An aspartate sits on a helix of the target, its charged side chain right beside a patch of leucines and a tyrosine-bearing strand. The target is coenzyme PQQ synthesis protein D (PqqD) from Salinibacter, and the binder is a nanobody. Nothing here is measured: structures and binding effects alike are computed predictions.

Target sequence: METTMIDESSVVVAADHQTSTEVDGESVILDLEEGVYYGLNPMGARIWSKIQEPTAVEEITGAITAEYDVSAERCREDVLSLLRDLKENELIEIAE

Starting nanobody: QVQLVESGGGSAQPGGSLRLSCAVSGSLTDNFIAGWFRQAPGKQRELVARIDSRTGETNYADSVKGRFTISRDNGWNTVYLQSNSLKPEDSAVYYCNVEDFFPSGLLPRIYWGQGTQVTVSS

Co-folded model of the target and the binder:
């Protein structure tokens, strides 16, 4: 029920039971245990690329804000929201 | 778990019509995009038509505009592709597709059907 609290100090990393590929700046994730596909648009693919190693959320938001013409607050909200969806689907882990 | 099963494929003469159906089982969120793709031998899979569940907005490949119409029943139990004025170039395996979005709107779970063959005689 309650999602583990992910905030800017959290360290996240992609789960082991998936594989992904990138085509034209978008990514497709295959959950190897469930056999289910997920898609990521260009911004989502960029975020995903940064968490193939344990990475702090604030580092992710910093990099994305530098690359896109959006406010830091909107970027933070989008990054946190996506990470929570990924966690709910067991596609990432919190490393701390 | 969502499953998609296409039907309604078959043979047609040039200028003819076929209505493809995609039976959707399982539960979708309230934010998804349903669509049809096709793939001819030796070619990449291409988008044919899509419909957004929240806005009702439709999009079509240029090659089918004015000839094909995507639609659905009220409960989204079936998604349709009405394919009129068929041409030999429309021959392909047609696939139903659903992208079902989680709350961020940035992470669709992607489902595909098994495909149904459409063959238009030359």
């Amino acid at each position: 029920m309650e999602t583990t609290m992910i905030d800017e100090s959290s360290v996240v990393v992609a789960a082991d039971h998936q594989t992904s590929t990138e085509v034209d700046g978008e990514s497709v994730i295959l959950d190897l245990e469930e056999g289910v596909y997920y898609g990521l648009n260009p911004m989502g693919a960029r975020i995903w690329s940064k968490i193939q190693e344990p990475t702090a959320v604030e580092e992710i938001t910093g990099a994305i804000t530098a690359e896109y013409d959006v406010s830091a607050e909107r970027c933070r909200e989008d990054v946190l929201s996506l990470l929570r969806d990924l966690k709910e689907n067991e596609l990432i882990e919190i490393a701390e | 778990q969502v499953q998609l099963v296409e039907s309604g494929g078959g043979s047609a003469q040039p200028g003819g019509s076929l209505r493809l159906s995609c039976a959707v089982s399982g539960s979708l969120t309230d934010n998804f995009i349903a669509g049809w793709f096709r793939q001819a031998p030796g070619k990449q899979r291409e988008l044919v038509a899509r419909i957004d569940s929240r806005t009702g907005e439709t999009n079509y490949a240029d090659s089918v505009k004015g000839r094909f119409t995507i639609s659905r029943d009220n409960g989204w139990n079936t998604v349709y592709l009405q394919s009129n004025s068929l041409k030999p170039e429309d021959s392909a395996v047609y696939y139903c597709n659903v992208e079902d979005f989680f709350p961020s709107g940035l992470l669709p779970r992607i489902y595909w059907g098994q495909g149904t063959q459409v063959t238009v005689s030359s």

Numbering is sequential along each chain, with no antibody scheme. The binder engages through CDR3 residues 102 to 110. Its Ser104 hydrogen bonds to that aspartate, target Asp85, with Phe102 packed alongside, while Leu106 and Leu107 meet the target's leucines. Binder Pro108 and Ile110 pair their backbones with target Gly39 and Tyr37, and Arg109 lies across target Val36 and Tyr38. Each design is made from and compared with the reference, the best so far.

## Design 1: positions 107 and 108

With Leu107 to Asn and Pro108 to Ser, computed binding goes down. Asn107 keeps target Leu82 and Asp85 but loses Tyr38, Leu40 and Leu86, while Ser108 adds a hydrogen bond to the backbone of target Gly39. A polar amide in a greasy patch is the likely cost, though the mutations are not separated.

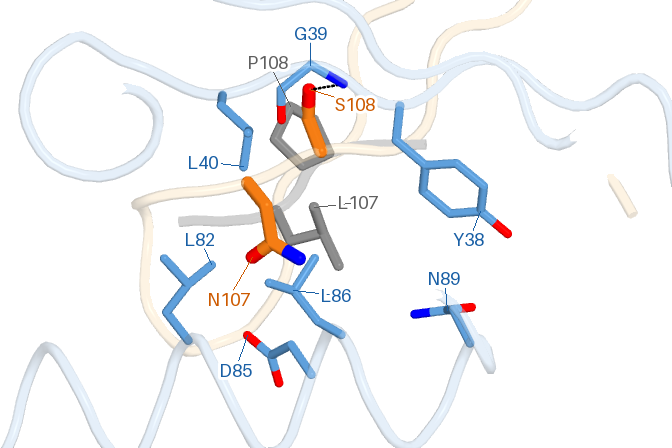
Leu107 to Asn and Pro108 to Ser, with old side chains gray, new ones orange, and target residues including Tyr38, Gly39 and Leu82 blue. In every panel, a dashed line is a polar contact in that particular model; only those that persist from model to model count as bonds in the text.

## Design 2: positions 107 and 109

Leu107 to Phe with Arg109 to Thr scores far below the reference, and the binder cannot be placed reliably. The ring may crowd the leucine's niche, and threonine is probably too short for arginine's hydrogen bonds to target Tyr38 and Asn89.

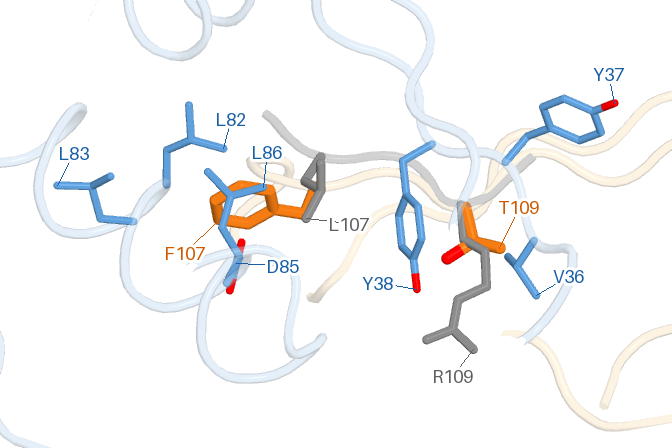
Leu107 to Phe and Arg109 to Thr, laid onto the earlier pose, near target Val36, Tyr38 and Leu86.

## Design 3: position 104

Ser104 to Arg is predicted to destabilize the complex greatly. The serine rests against target Ser81 and bonds to Asp85 through both backbone and hydroxyl. Arginine gives no dependable model, so a positive charge near this aspartate is apparently no substitute for that close fit.

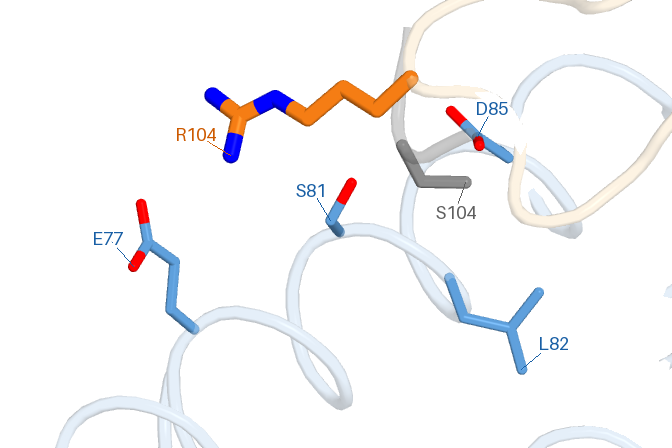
Ser104 to Arg beside target Ser81, Leu82 and Asp85.

## Design 4: positions 102 and 104

Phe102 to Leu with Ser104 to His is strongly disfavored by the calculation. Both original residues touch target Asp85, and the phenylalanine also meets Asn89. The new geometry is too uncertain to say which replacement matters more.

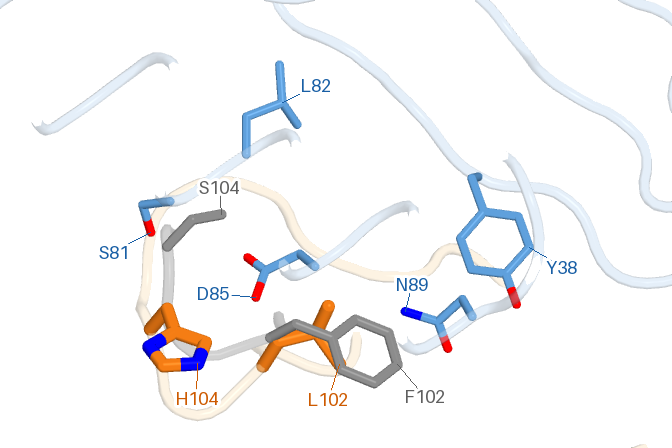
Phe102 to Leu and Ser104 to His around target Ser81, Asp85 and Asn89.

## Design 5: positions 102 and 109

Phe102 to Asp and Arg109 to Pro are together expected to hurt badly. No trustworthy complex emerges, but chemistry suggests problems with each: a carboxylate would face target Asp85, and proline would constrain the strand-pairing stretch while giving up arginine's reach.

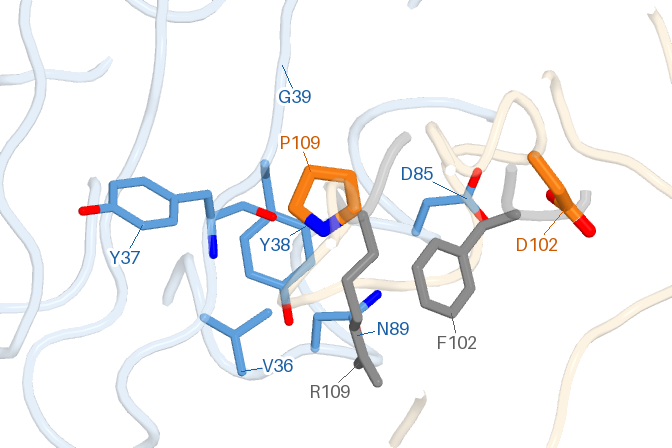
Phe102 to Asp and Arg109 to Pro, superimposed on the earlier pose, with target Tyr38, Asp85 and Asn89.

## Design 6: position 102

Phe102 to His, on its own, sends computed binding sharply down and leaves the binding mode unresolved. Histidine keeps a flat ring but is more polar, which suggests that the spot over target Asp85 and Asn89 prefers a nonpolar partner, polar though those residues are.

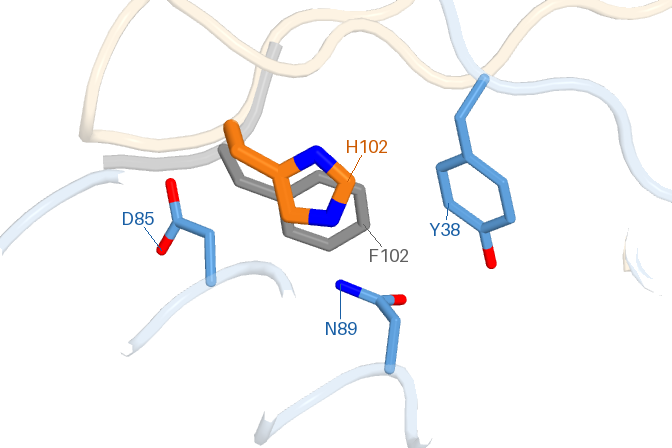
Phe102 to His near target Tyr38, Asp85 and Asn89.

## Design 7: positions 107 and 110

Leu107 to Tyr with Ile110 to Val scores far below the reference, still the starting nanobody. Without a credible structure, the reasons are guesses: tyrosine may fit poorly among the target's leucines, and valine offers less surface to target Tyr37 and Tyr38.

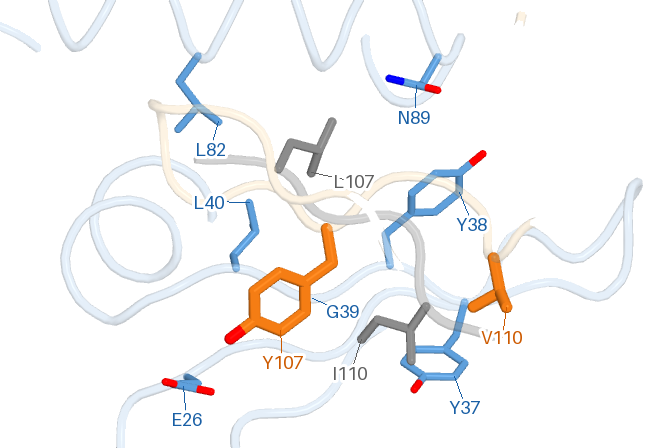
Leu107 to Tyr and Ile110 to Val with target Tyr37, Tyr38, Leu40 and Leu82.

## Design 8: position 103

Pro103 to Arg is predicted to stabilize the complex, and this becomes the reference. The proline only grazes target Ser81 and Asp85, whereas arginine reaches along the helix to pack against Glu88 and form a salt bridge. That gain seems to outweigh binder Ser104 leaving target Ser81 and binder Arg109 losing its hydrogen bond to target Tyr38.

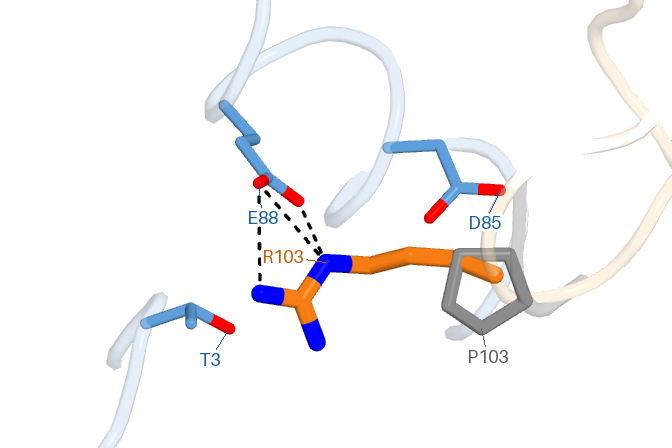
Pro103 to Arg with target Asp85 and Glu88.

## Design 9: positions 104 and 110

After Ser104 to Val and Ile110 to Leu, computed binding goes down steeply, and the binder's placement is uncertain. Valine has no hydroxyl for target Asp85, and leucine changes the branching that lies against target Tyr37 to Gly39. Either could be responsible.

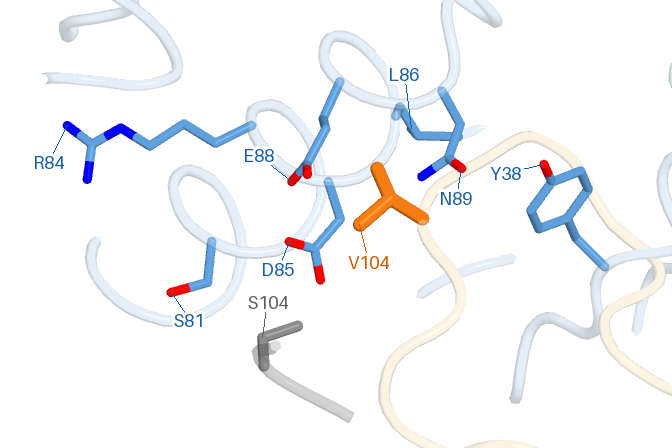
Ser104 to Val, overlaid on the earlier pose, near target Ser81 and Asp85.

## Design 10: positions 103 and 108

Arg103 to Gly with Pro108 to Ser is favored by the calculation, and both mutations carry forward. The salt bridge to target Glu88 disappears, while Ser108 keeps the backbone pairing with target Gly39 and adds a side-chain hydrogen bond to it. Binder Phe102 gains target Tyr38 and Ser104 gains target Ser81 and Leu82, though Leu107 leaves Leu82 and Arg109 releases Asn89. The benefit may come from this resettling of the loop. Since Ser108 also appears in design 1, Asn107 looks the likelier culprit there.

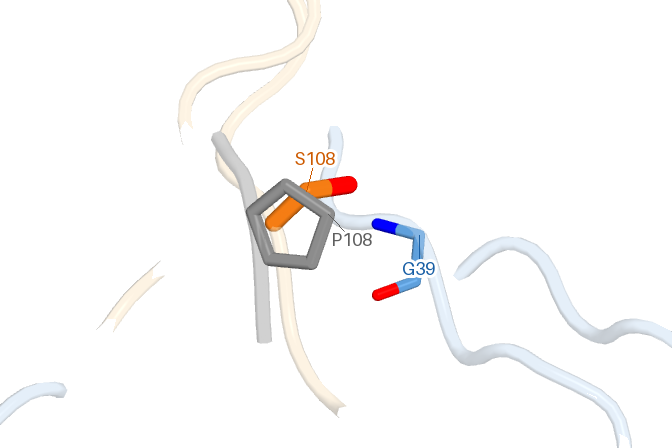
Pro108 to Ser beside target Gly39.

## Design 11: positions 104 and 107

Ser104 to Met with Leu107 to Met scores about level with the reference, which stays. Met104 touches target Ser81 but gives up the hydrogen bonds to Asp85; Met107 keeps the leucine's partners and adds target Leu82. The effects may cancel, but in this setting position 104 needs neither a small side chain nor those bonds.

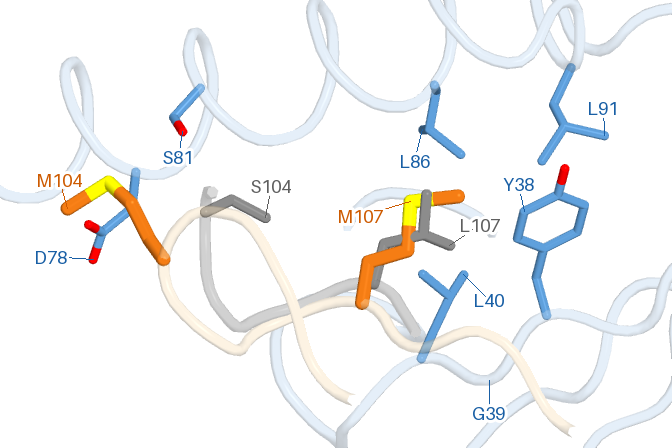
Ser104 to Met and Leu107 to Met among target Tyr38, Leu40, Ser81 and Leu86.

## Design 12: positions 105 and 107

Gly105 to Pro with Leu107 to Thr is expected to hurt severely, and no reliable arrangement is found. The glycine hardly meets the target but may allow a turn that proline cannot make. Threonine is also short and polar for the patch around target Leu40 and Leu86.

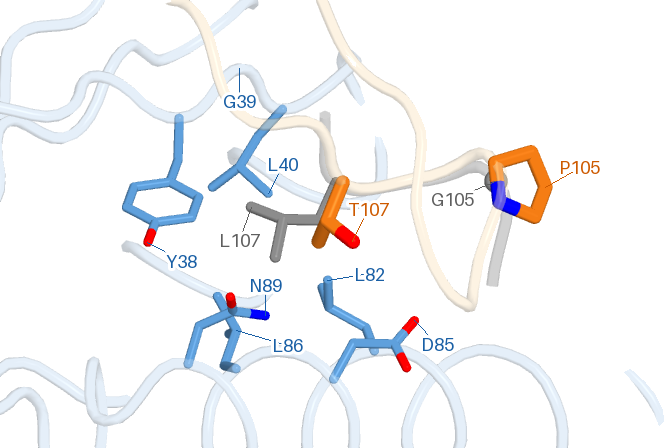
Gly105 to Pro and Leu107 to Thr near target Tyr38, Leu40, Asp85 and Leu86.

## Design 13: position 106

Leu106 to Met leaves computed binding essentially unchanged and is not kept. In the reference, the leucine packs against target Asn41 and Leu82 and pairs its backbone with Asn41. Methionine preserves all this and extends to target Met43, Gly44 and Asp78, yet the broader contact brings no predicted gain.

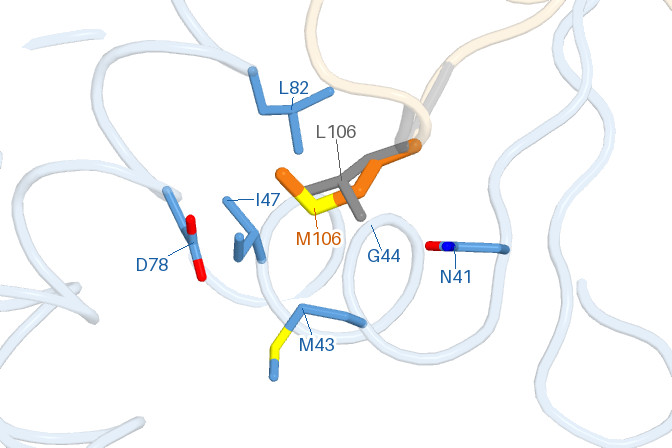
Leu106 to Met with target Asn41, Met43, Gly44, Asp78 and Leu82.

## Design 14: position 102

Phe102 to Asn is heavily disfavored by the calculation. The ring covers target Tyr38, Asp85 and Asn89, while asparagine merely brushes Asp85 and Asn89. Binder Arg109 regains its hydrogen bond to Asn89 without rescuing the design. As with histidine, lost nonpolar character is a plausible cause.

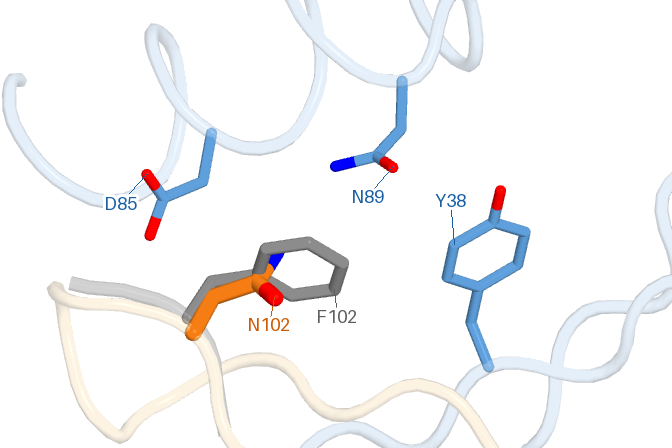
Phe102 to Asn facing target Tyr38, Asp85 and Asn89.

## Design 15: positions 102 and 110

Phe102 to Met with Ile110 to Thr is predicted to destabilize the complex substantially. Methionine retains the ring's partners. Threonine still contacts and pairs with target Tyr37 but loses packing against Tyr38 and Gly39. The contacts point toward position 110, although that mutation is not tested alone.

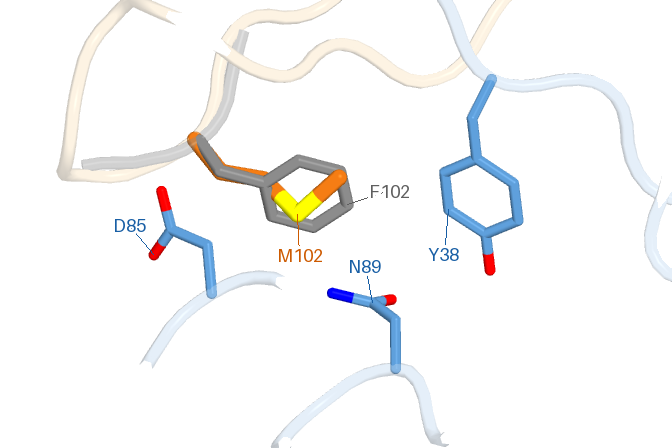
Phe102 to Met next to target Tyr38, Asp85 and Asn89.

## Design 16: positions 103 and 106

With Gly103 to Pro and Leu106 to Ile, computed binding goes up, giving a new reference. Ile106 holds target Asn41 and Leu82 and adds Asp78, while the restored proline, like glycine, only skims the helix. Met106 also reaches Asp78 without benefit, so a stiffer loop, from proline, the beta-branched isoleucine or both, may be the better explanation.

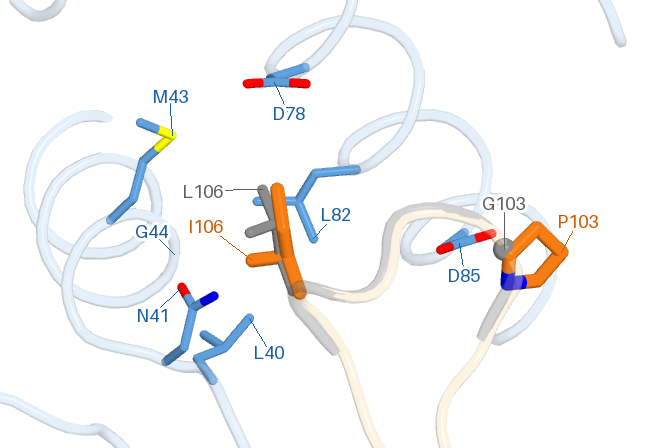
Gly103 to Pro and Leu106 to Ile with target Asn41, Asp78, Leu82 and Asp85.

## Design 17: positions 102 and 103

Phe102 to Leu with Pro103 to Ala is expected neither to help nor to hurt, so the reference stands. Leucine loses target Tyr38 and scarcely reaches Asp85 and Asn89. However, the Ala103 backbone now hydrogen bonds to target Asp85, and binder Arg109 to target Asn89, which may compensate. The aromatic ring is therefore not always required.

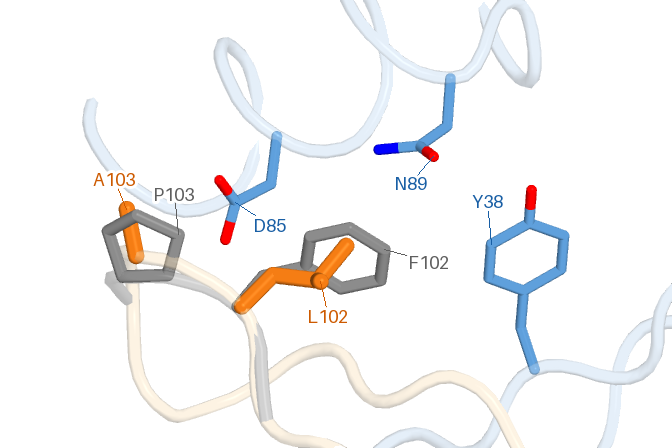
Phe102 to Leu and Pro103 to Ala beside target Tyr38, Asp85 and Asn89.

## Design 18: positions 106 and 108

Ile106 to Tyr with Ser108 to Asn scores far below the reference. Tyr106 adds target Met43 and Gly44 and a hydrogen bond to Asp78, Asn108 adds packing and a side-chain bond at target Gly39, and the backbone pairing survives. The contacts do not explain the drop.

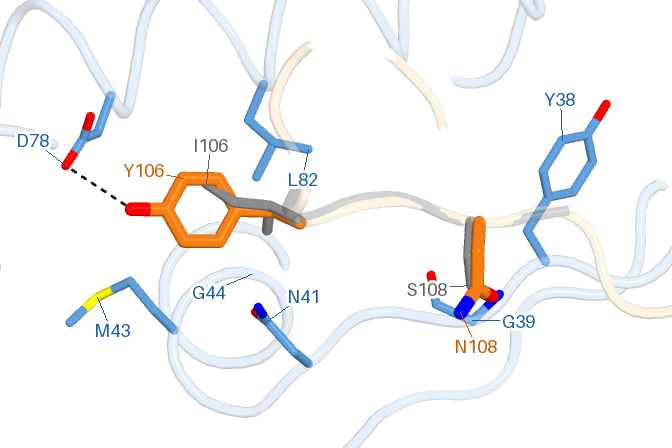
Ile106 to Tyr and Ser108 to Asn with target Gly39, Asn41, Met43 and Asp78.

## What this target wants

The best overall is design 16: QVQLVESGGGSAQPGGSLRLSCAVSGSLTDNFIAGWFRQAPGKQRELVARIDSRTGETNYADSVKGRFTISRDNGWNTVYLQSNSLKPEDSAVYYCNVEDFFPSGILSRIYWGQGTQVTVSS

It differs from the start only by Leu106 to Ile and Pro108 to Ser, yet its computed binding is far better, and its interface is predicted with confidence.

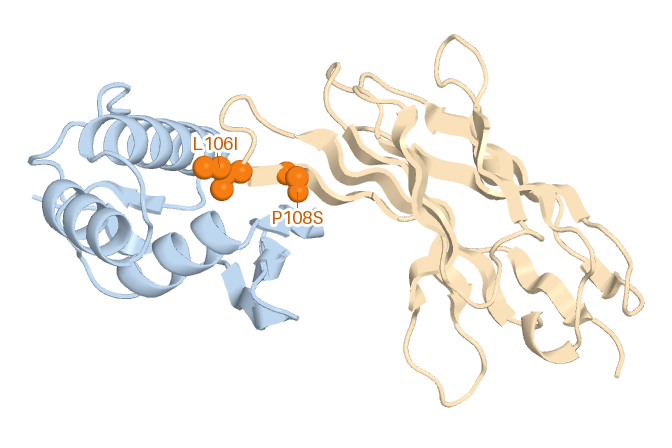
The whole final complex, with the target pale blue, the binder pale orange, and the changed side chains, Ile106 and Ser108, as orange spheres.

The predictions favor a CDR3 whose backbone pairs with target Asn41, Gly39 and Tyr37 through positions 106, 108 and 110, with nonpolar side chains packed around that frame. Position 107 suits leucine, or possibly methionine, against target Tyr38, Leu40 and Leu86. Every design with a polar or aromatic residue there fares worse, though each carries another mutation. Isoleucine is the best-supported choice at 106 and 110, serine at 108, and arginine at 109, over target Val36 and Tyr38.

On the helix side, the calculation favors phenylalanine at 102 and serine at 104 around target Asp85, with leucine and methionine respectively tolerated in particular combinations. Position 103 accepts very different residues. The clearest things to avoid are polar residues at 102 and arginine at 104, and a larger side chain that adds contacts does not necessarily improve predicted binding.